The starting design is a 92-residue helical minibinder that rests two of its helices against a NUDIX domain-containing protein from Actinomycetota. All structures and binding effects described here come from computation, not from experiment.

Target sequence: MDETTNDQGAPAATPTLGVGAIVVRDGHLLMVRRAQEPALGLWSIPGGKVERSEYLADALRREVQEETGLEVDVGELAGFFEVIGDGTHYVIMDFLATYTGAEEPRPGDDVDRARWVPLDDIASLDCTPRFVELLTAWGVL

Starting design: MPRLSADELAAMTKVFGEALRANGASRDEAADYQHRFIDYMFDAYEYDGGDSEDLLDEIEDRFDDDDDLSDDEKEFLRDVFEEVRERLRERQ

Backbone model:
């Protein structure tokens, strides 16, 4: 069976799936700043790619712990968005999530900052493309 | 291949959450079923040629075949899926 030949430059491929956690506590959003390319130095919510054989909620809990050291409860979906360009197609699913513990976030492998950012301060940060637009559309901001 | 957009998939998933809560699921239960819905949705994503009702049918089939769910849970979810279809038709 030869599945490589029947599309216009791409297999009938599933996009790469990513997840992100929207954690709001006391008027603050949990945010991280990337320490590696692409998007070096830009702020976003914690998250990352879904690994093969991994459920989405498990991927999200894993990424939040890796990047911030926090263990969260994953809630309902806030929204999906796509990132398309230069031969890539990502679908990113952002979920509401909660943290009720007392620890402060600590940056992990791929991030150099992990912080509770007041919601009013987010627009002054250098965020990933469309970050403020999307969270506003979803009612988070 | 014009499958549903990411916005349409997200809307379908949110309507499922709303229907779950309207039929008595707790917040935690609704989140858990919604996560499973999304997992099943992307397992079915490569199916070509269907609209939102076709995709919902594929997802519901996966719930019906899920041996980890009780018969009572499956019956509850069938009621939820009927409500999802009604709500999505009203939004068109």
């Amino acid at each position: 069976m030869d599945e490589t030949t029947n599309d216009q430059g791409a297999p009938a491929a599933t996009p790469t799936l990513g997840v992100g956690a929207i954690v709001v506590r006391d008027g603050h959003l949990l945010m991280v700043r990337r320490a590696q390319e692409p998007a070096l130095g830009l702020w976003s919510i914690p998250g990352g790619k879904v690994e093969r054989s991994e459920y989405l909620a498990d991927a999200l809990r894993r990424e939040v712990q890796e990047e911030t050291g926090l263990e969260v409860d994953v809630g309902e979906l806030a929204g999906f968005f796509e990132v398309i360009g230069d031969g890539t197609h990502y679908v990113i699913m952002d979920f509401l999530a909660t943290y009720t513990g007392a620890e402060e976030p600590r940056p992990g492998d791929d991030v150099d900052r992990a912080r509770w950012v007041p919601l009013d301060d987010i627009a002054s940060l250098d965020c990933t493309p469309r970050f403020v637009e999307l969270l506003t559309a979803w009612g988070v901001l | 291949m014009p499958r549903l957009s990411a916005d349409e998939l997200a809307a379908m998933t949110k309507v499922f959450g709303e229907a779950l809560r309207a039929n008595g699921a707790s917040r935690d239960e609704a989140a858990d079923y919604q996560h499973r819905f999304i997992d099943y949705m992307f397992d079915a994503y490569e199916y070509d040629g269907g609209d939102s009702e076709d995709l919902l049918d594929e997802i519901e089939d996966r719930f019906d075949d899920d041996d980890d769910l009780s018969d009572d849970e499956k019956e509850f979810l069938r009621d939820v899926f009927e409500e999802v279809r009604e709500r999505l038709r009203e939004r068109q």

On binder helix 1, Ala6 meets target Glu82, Leu9 and Ala10 lie against target Phe80, and Arg21 forms a salt bridge with target Glu76. On helix 2, Gln34 and His35 hydrogen-bond to the target backbone, while Ile38 and Phe42 cover a hydrophobic patch that includes target Leu17, Leu56, Met93 and Phe95. In the following binder loop, Tyr45 touches target Pro15. This design is the first baseline, the best design so far against which a trial is judged.

## Trial 1: A10V and D39K

With A10V and D39K, the design ranks worse, and the baseline stays. Binder Ala10 lies against target Phe80 and binder Asp39 against target Tyr55, but the variant cannot be placed reliably on the target. A branched valine may crowd the phenylalanine ring, or the charge reversal may disturb helix 2; the two effects cannot be separated.

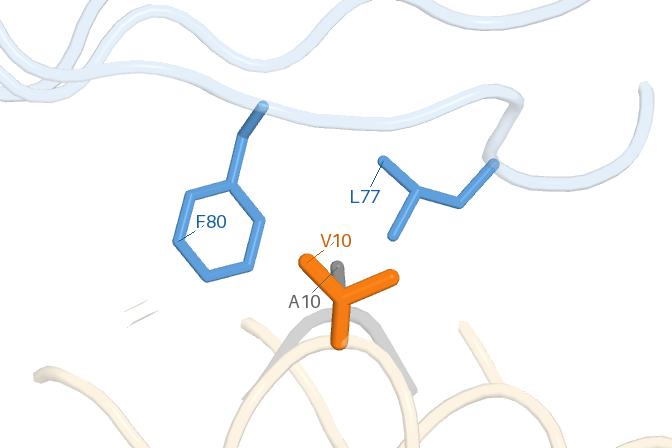
A10V beside target Leu77 and Phe80, with the old side chain in gray, the new one in orange and target residues in blue. These views use one predicted model apiece and draw its polar contacts as dashes; the text follows the consensus of the predictions, so the two can differ.

## Trial 2: A10M and G17Y

A10M and G17Y improve the modelled interface, and both enter the baseline. Binder Met10 keeps the contact with target Phe80 and extends to Gly79. Further along helix 1, Tyr17 lies against target Glu76, which glycine only grazed. The salt bridge to that glutamate passes from binder Arg21 to Arg27, and binder Ile38 picks up target Leu77. A flexible methionine and a broad ring plausibly fill space that the small residues left empty, though neither is tested alone.

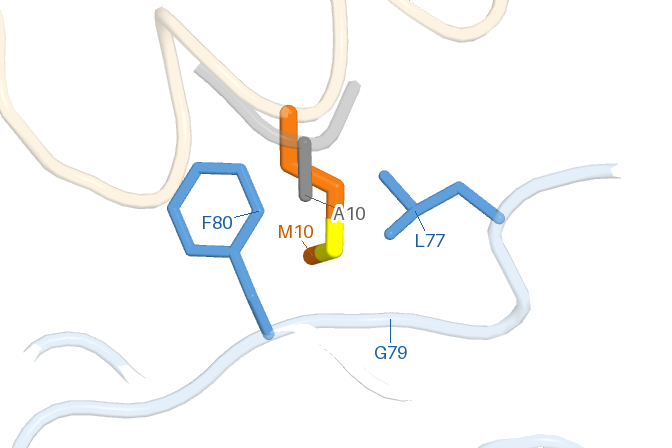
A10M with target Leu77, Gly79 and Phe80.

## Trial 3: I38V and E46Q

The pair I38V and E46Q scores far below the baseline and is dropped. Binder Ile38 sits among target Leu56, Leu77 and Phe95, and Glu46 in the binder loop hydrogen-bonds to target Thr14. No dependable binding geometry emerges for the variant. Valine is one carbon smaller and could leave a gap in the hydrophobic patch, while glutamine removes a charge from the loop contact.

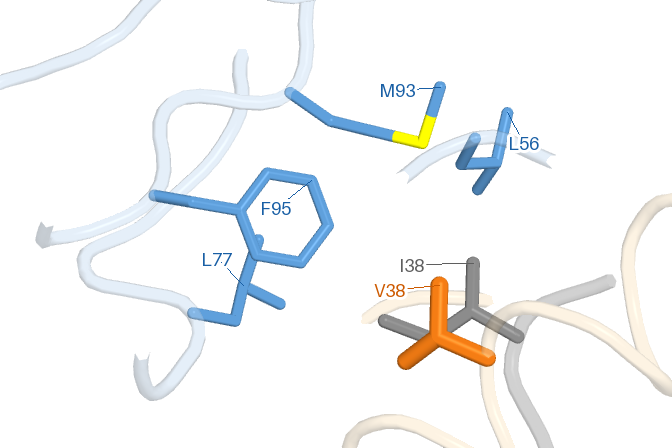
I38V among target Leu56, Leu77, Met93 and Phe95.

## Trial 4: A31V and R91M

Together, A31V and R91M are predicted to be neutral, so neither is kept. On binder helix 2, Ala31 touches target Gly75, and valine reaches Glu76 as well. Binder position 91, on helix 4, has no lasting contact as either residue. There appears to be room for valine at position 31, but an added contact need not bring a gain.

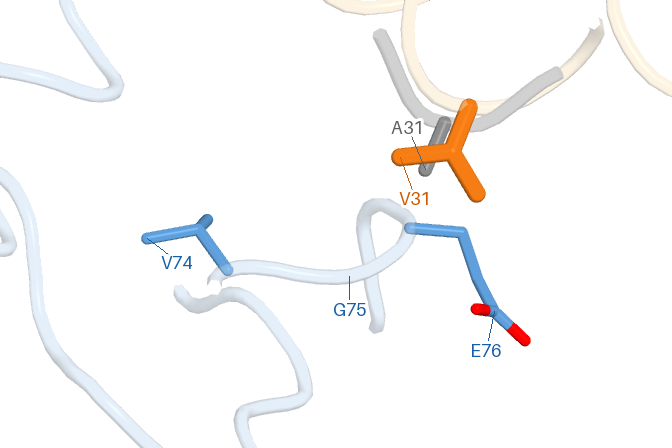
A31V next to target Val74, Gly75 and Glu76.

## Trial 5: K14F and F42I

K14F with F42I comes out far behind in the prediction and is discarded. In the baseline, binder Lys14 hydrogen-bonds to the backbone of target Ala78, and binder Phe42 covers target Leu17 and Met93. The variant's placement is uncertain, so any explanation rests on those old contacts. A phenylalanine side chain cannot donate the lysine's hydrogen bond, and isoleucine, branched close to the backbone, may fit the patch poorly.

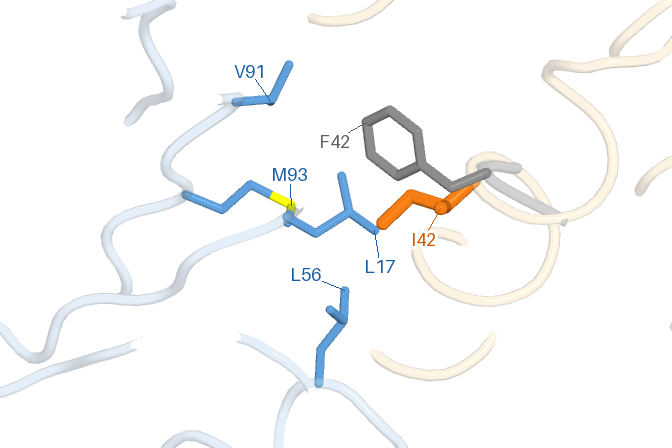
F42I, overlaid on the earlier design's pose, with target Leu17, Leu56, Val91 and Met93.

## Trial 6: L9F and R27P

After L9F and R27P, the modelled interface deteriorates, and the baseline stands. Binder Phe9 adds target Leu77 to leucine's contact with Phe80, but binder Pro27 gives up the salt bridge to target Glu76. Elsewhere, binder Met10 and Tyr45 gain contacts, while Ala6, Thr13 and Lys14 lose some. The larger ring may shift helix 1, and proline, which lacks a backbone amide hydrogen, may also unsettle helix 2.

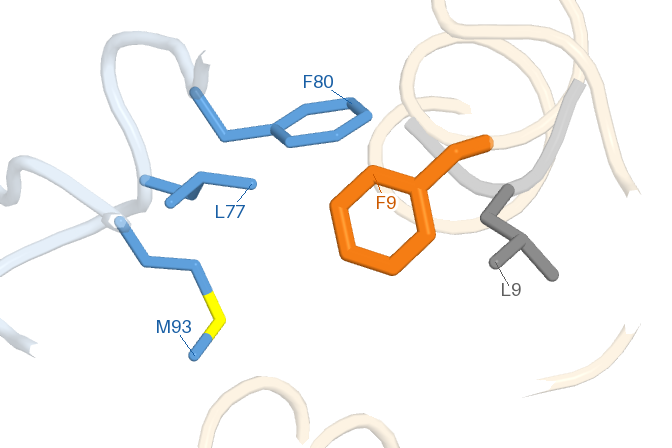
L9F near target Leu77, Phe80 and Met93.

## Trial 7: D28R and Y45W

The design carrying D28R and Y45W ranks better and becomes the baseline. Binder Tyr45 has no steady partner in the previous baseline, whereas tryptophan reaches target Pro15 and Val91, nonpolar surfaces that suit an indole ring. Binder position 28 makes no stable contact before or after, although arginine could ease long-range repulsion between two acidic proteins. Either change may contribute.

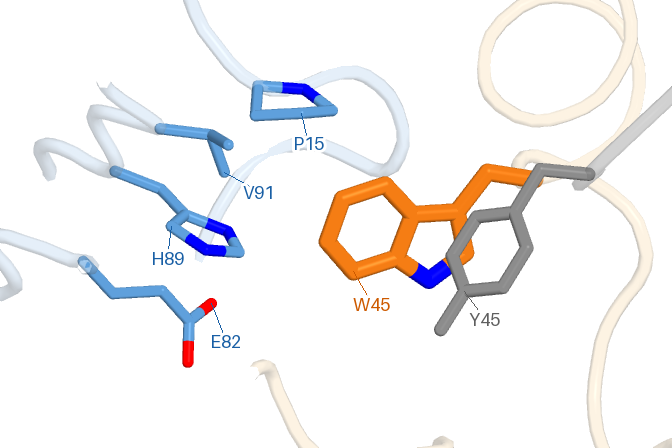
Y45W with target Pro15, Glu82, His89 and Val91.

## Trial 8: A6V and A31L

A6V plus A31L is predicted to be strongly deleterious and is not adopted. Both positions keep their partners: target Phe80 and Glu82 for binder Val6, and target Gly75 and Glu76 for binder Leu31. Binder Gln34, however, loses its hydrogen bond to the backbone of target Leu77. One reading is that leucine is too long for this close approach and nudges helix 2 away. A new salt bridge from binder Arg3 to target Glu82 and a contact from binder Phe42 to target Phe80 do not compensate.

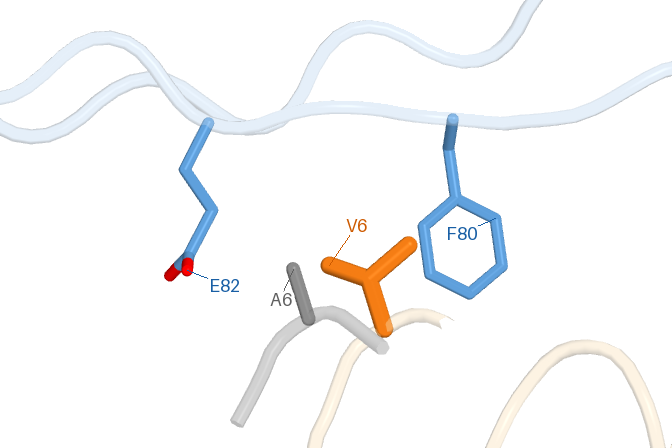
A6V beside target Phe80 and Glu82.

## Trial 9: R3H and H35N

R3H and H35N rank far worse, leaving the baseline as it is. Binder His35 both hydrogen-bonds to the backbone of target Gly75 and nestles against Ala57, Val74 and Phe95. Asparagine preserves the bond and the Phe95 contact but loses the rest, which suggests that the ring's bulk matters too. Binder Arg3 only skims the target, and histidine there finds no partner. Elsewhere, binder Leu9 leaves target Phe80, and binder Tyr17 gains a hydrogen bond to target Glu76.

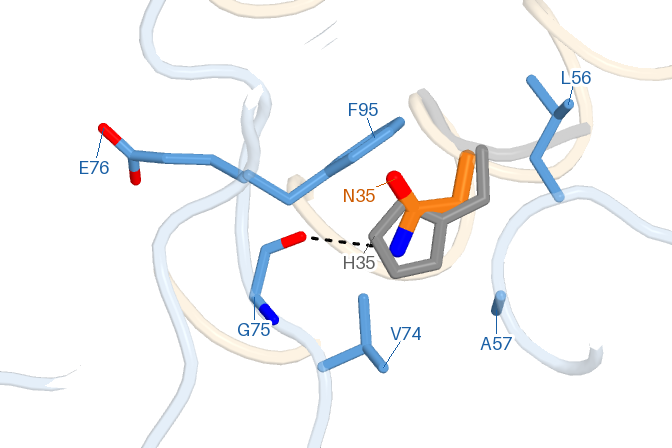
H35N amid target Ala57, Val74, Gly75 and Phe95.

## Trial 10: A6L and F42L

With A6L and F42L, the design scores about level with the baseline, which is retained. Binder Leu6 trades target Phe80 for Val91 while staying on Glu82. Binder Leu42 lets go of target Val91 but holds Leu17 and Met93, and binder Leu9 slips off target Phe80. Leucine seems able to do much of the phenylalanine's work, although a gain at one position could mask a loss at the other.

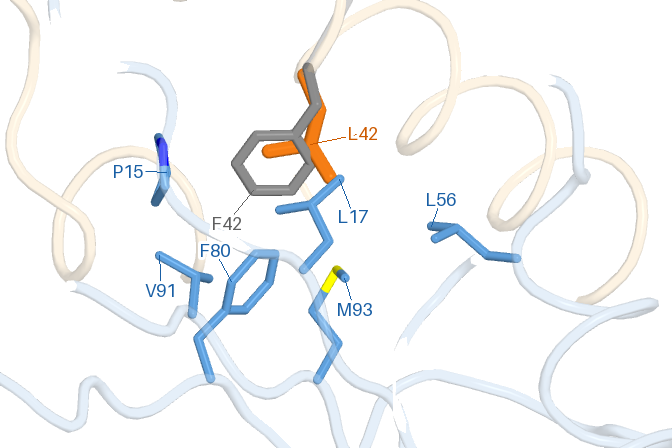
F42L with target Leu17, Phe80, Val91 and Met93.

## Trial 11: Y17K and W45H

Y17K and W45H put the design far behind in the prediction, and both are rejected. They replace binder Tyr17, which rests on target Glu76, and binder Trp45, which rests on target Pro15 and Val91. Lysine might be expected to pair with the glutamate, yet the variant finds no convincing position on the target. Lost aromatic surface at either site could be responsible.

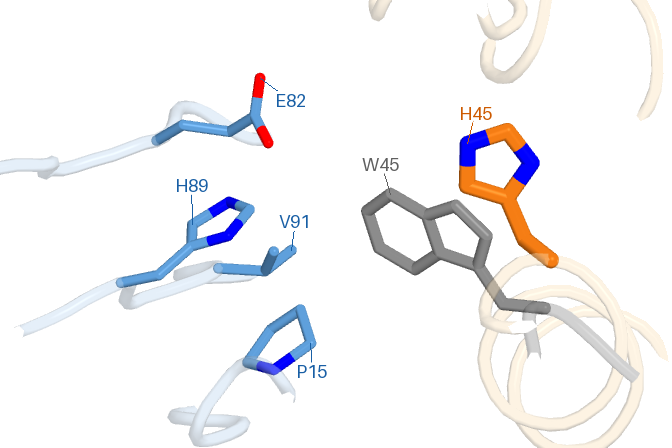
W45H near target Pro15, Glu82, His89 and Val91.

## Trial 12: L9Q and Q34K

The changes L9Q and Q34K score far below the baseline and are set aside. Binder Leu9 ordinarily touches target Phe80, and binder Gln34 bonds to the backbone of target Leu77; the new complex is too uncertain to read. Glutamine at position 9 would bring a polar group to an aromatic surface. Lysine at 34 can donate hydrogen bonds but, unlike an amide, cannot accept one, so it may match the backbone poorly.

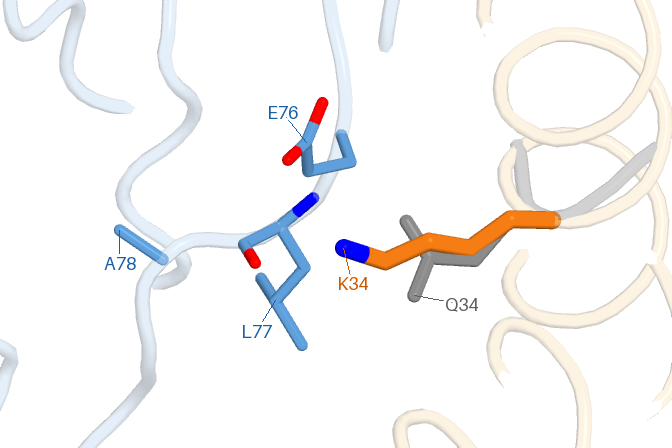
Q34K, superimposed on the earlier design's pose, with target Glu76, Leu77 and Ala78.

## Trial 13: A6I and E46P

A6I and E46P are predicted to be beneficial, and both are carried forward. Binder Ile6 keeps target Phe80 and Glu82 and adds Val91, spanning hydrophobic side chains on two strands. In the binder loop, Pro46 exchanges glutamate's hydrogen bond to target Thr14 for packing against Ala13, and binder Trp45 now lies on target Thr14. Fuller packing and a stiffer loop are both plausible causes.

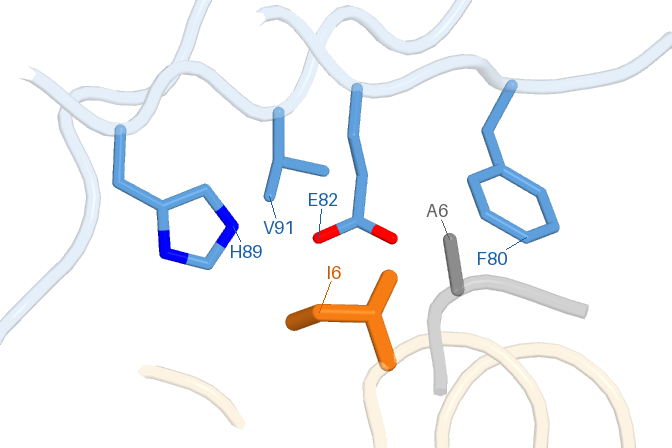
A6I among target Phe80, Glu82, His89 and Val91.

## Trial 14: R3F and W45H

R3F with W45H ranks about the same, so the baseline is unchanged. Binder Arg3 only brushes target Ala13, but binder Trp45 bonds to that residue's backbone and lies along target Thr14 and Pro15. Neither replacement holds a steady contact, so the tryptophan's interactions appear dispensable here. This casts suspicion on Y17K in trial 11, although the loop has since acquired a proline.

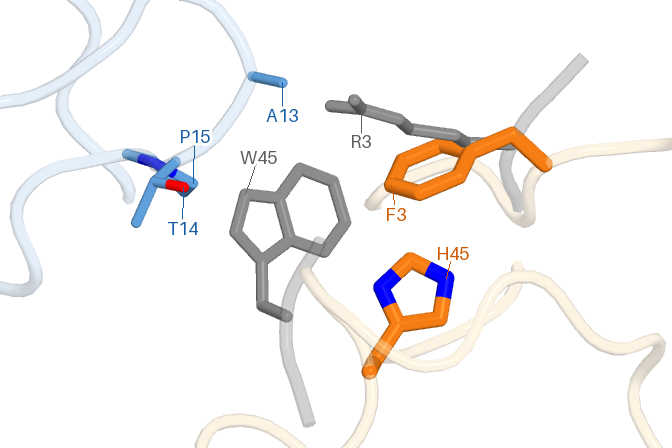
W45H and R3F with target Ala13, Thr14 and Pro15.

## Trial 15: R27Y and A31S

Under R27Y and A31S, the modelled interface deteriorates sharply, and neither change is kept. Binder Tyr27 merely grazes target Gly75 and Glu76, where arginine formed a salt bridge. Binder Ser31 stays on target Gly75 but loses alanine's contact with Glu76. Both changes loosen the hold on the same glutamate, which may explain the size of the drop.

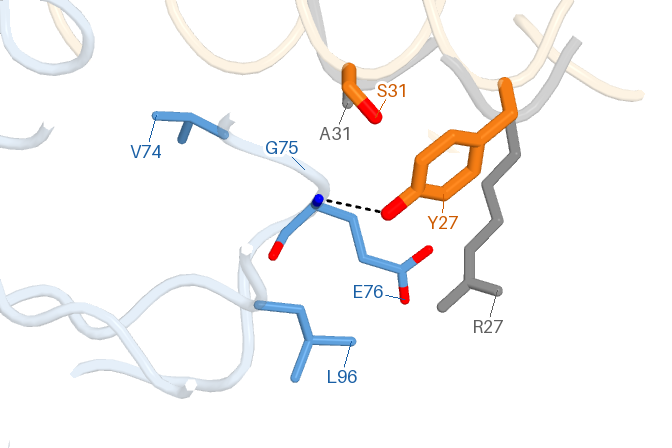
A31S and R27Y beside target Val74, Gly75, Glu76 and Leu96.

## Trial 16: R3K and I38Y

The variant with R3K and I38Y ranks far worse and is dropped. It has no trustworthy bound arrangement. R3K preserves the charge of a peripheral binder residue, whereas I38Y puts a large ring with a hydroxyl where isoleucine fits against target Leu56 and Phe95. Crowding there is the likelier cause, though the trial does not isolate it.

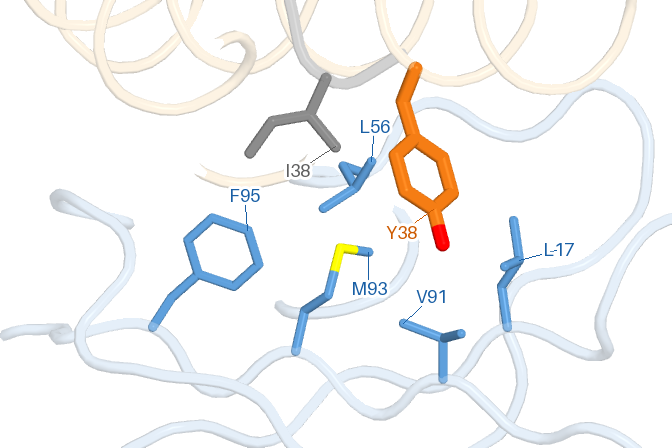
I38Y with target Leu17, Leu56, Val91, Met93 and Phe95.

## Trial 17: I6Y and W45D

I6Y and W45D come out roughly even in the prediction, and the baseline remains. Binder Tyr6 retains isoleucine's partners and adds target Pro15 and His89, while binder Asp7 gains target Phe80. Binder Asp45 loses the tryptophan's hold on target Ala13, Thr14 and Pro15. The tyrosine may make up for the loop's loss, or both changes may matter little.

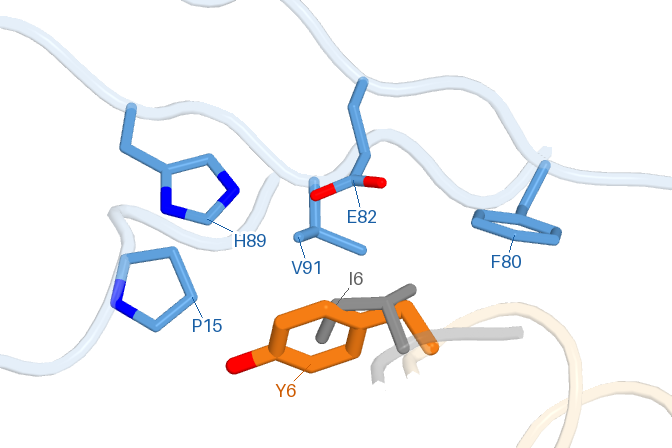
I6Y among target Pro15, Phe80, Glu82, His89 and Val91.

## Trial 18: Q34F and R36L

Q34F and R36L are predicted to be highly deleterious and are not retained. On binder helix 2, Gln34 bonds to the backbone of target Leu77, while Arg36 hardly reaches target Tyr55. How the variant would sit is unresolved. Phenylalanine cannot supply the side-chain hydrogen bond, a loss consistent with trials 8 and 12, although removing the arginine could also matter.

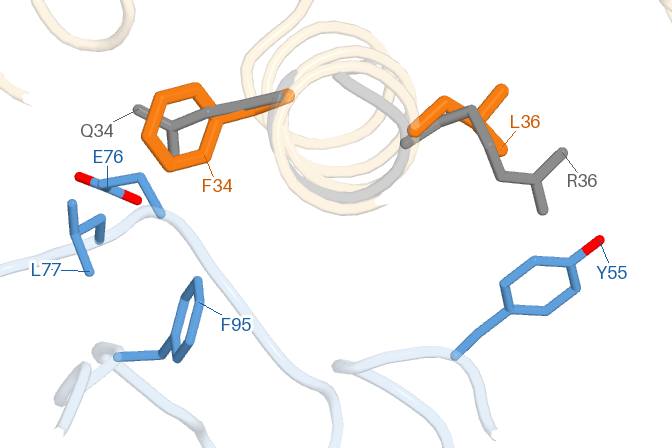
Q34F and R36L, laid onto the earlier design's pose, with target Tyr55, Glu76, Leu77 and Phe95.

## The final design and what the predictions favor

The best design is the one from trial 13, which ranks far better than the start. It carries A6I, A10M, G17Y, D28R, Y45W and E46P, and its interface is predicted with confidence.

Final design: MPRLSIDELMAMTKVFYEALRANGASRREAADYQHRFIDYMFDAWPYDGGDSEDLLDEIEDRFDDDDDLSDDEKEFLRDVFEEVRERLRERQ

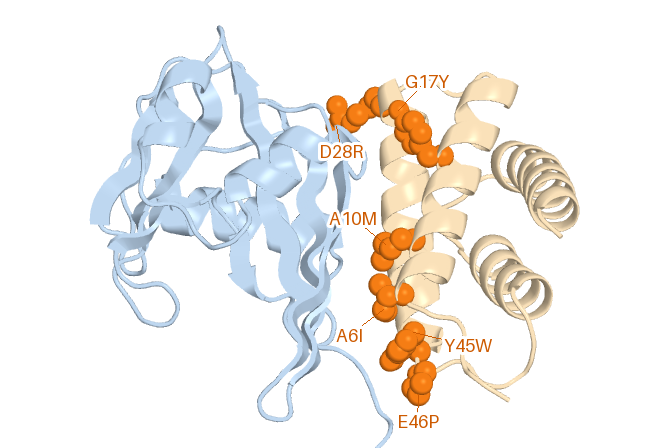
The whole final complex, with the target in pale blue, the binder in pale orange and side chains that differ from the start as orange spheres.

Because the changes come in pairs, preferences at single positions are inferences. On binder helix 2, the predictions favor polar groups that meet the target's exposed backbone: glutamine at 34 for target Leu77, and histidine at 35 for target Gly75, with its ring also providing packing. Beside them, the hydrophobic patch appears to want isoleucine at binder position 38 and phenylalanine, or perhaps leucine, at 42. Binder Asp39 adds a hydrogen bond to the backbone of target Leu56.

Around target Phe80, the predictions favor substantial nonpolar side chains on helix 1, namely Ile6, Leu9 and Met10. Target Glu76 is best served by binder Arg27 for charge, Tyr17 for packing and a small nonpolar residue at 31. The binder loop looks more forgiving at position 45, at least with Pro46 present.

The designs that fare worst in the predictions resize binder Ile38, replace Gln34 or His35, put leucine at 31, pair isoleucine at 42 with the loss of Lys14, or strip away the partners of target Glu76. These are the changes to avoid.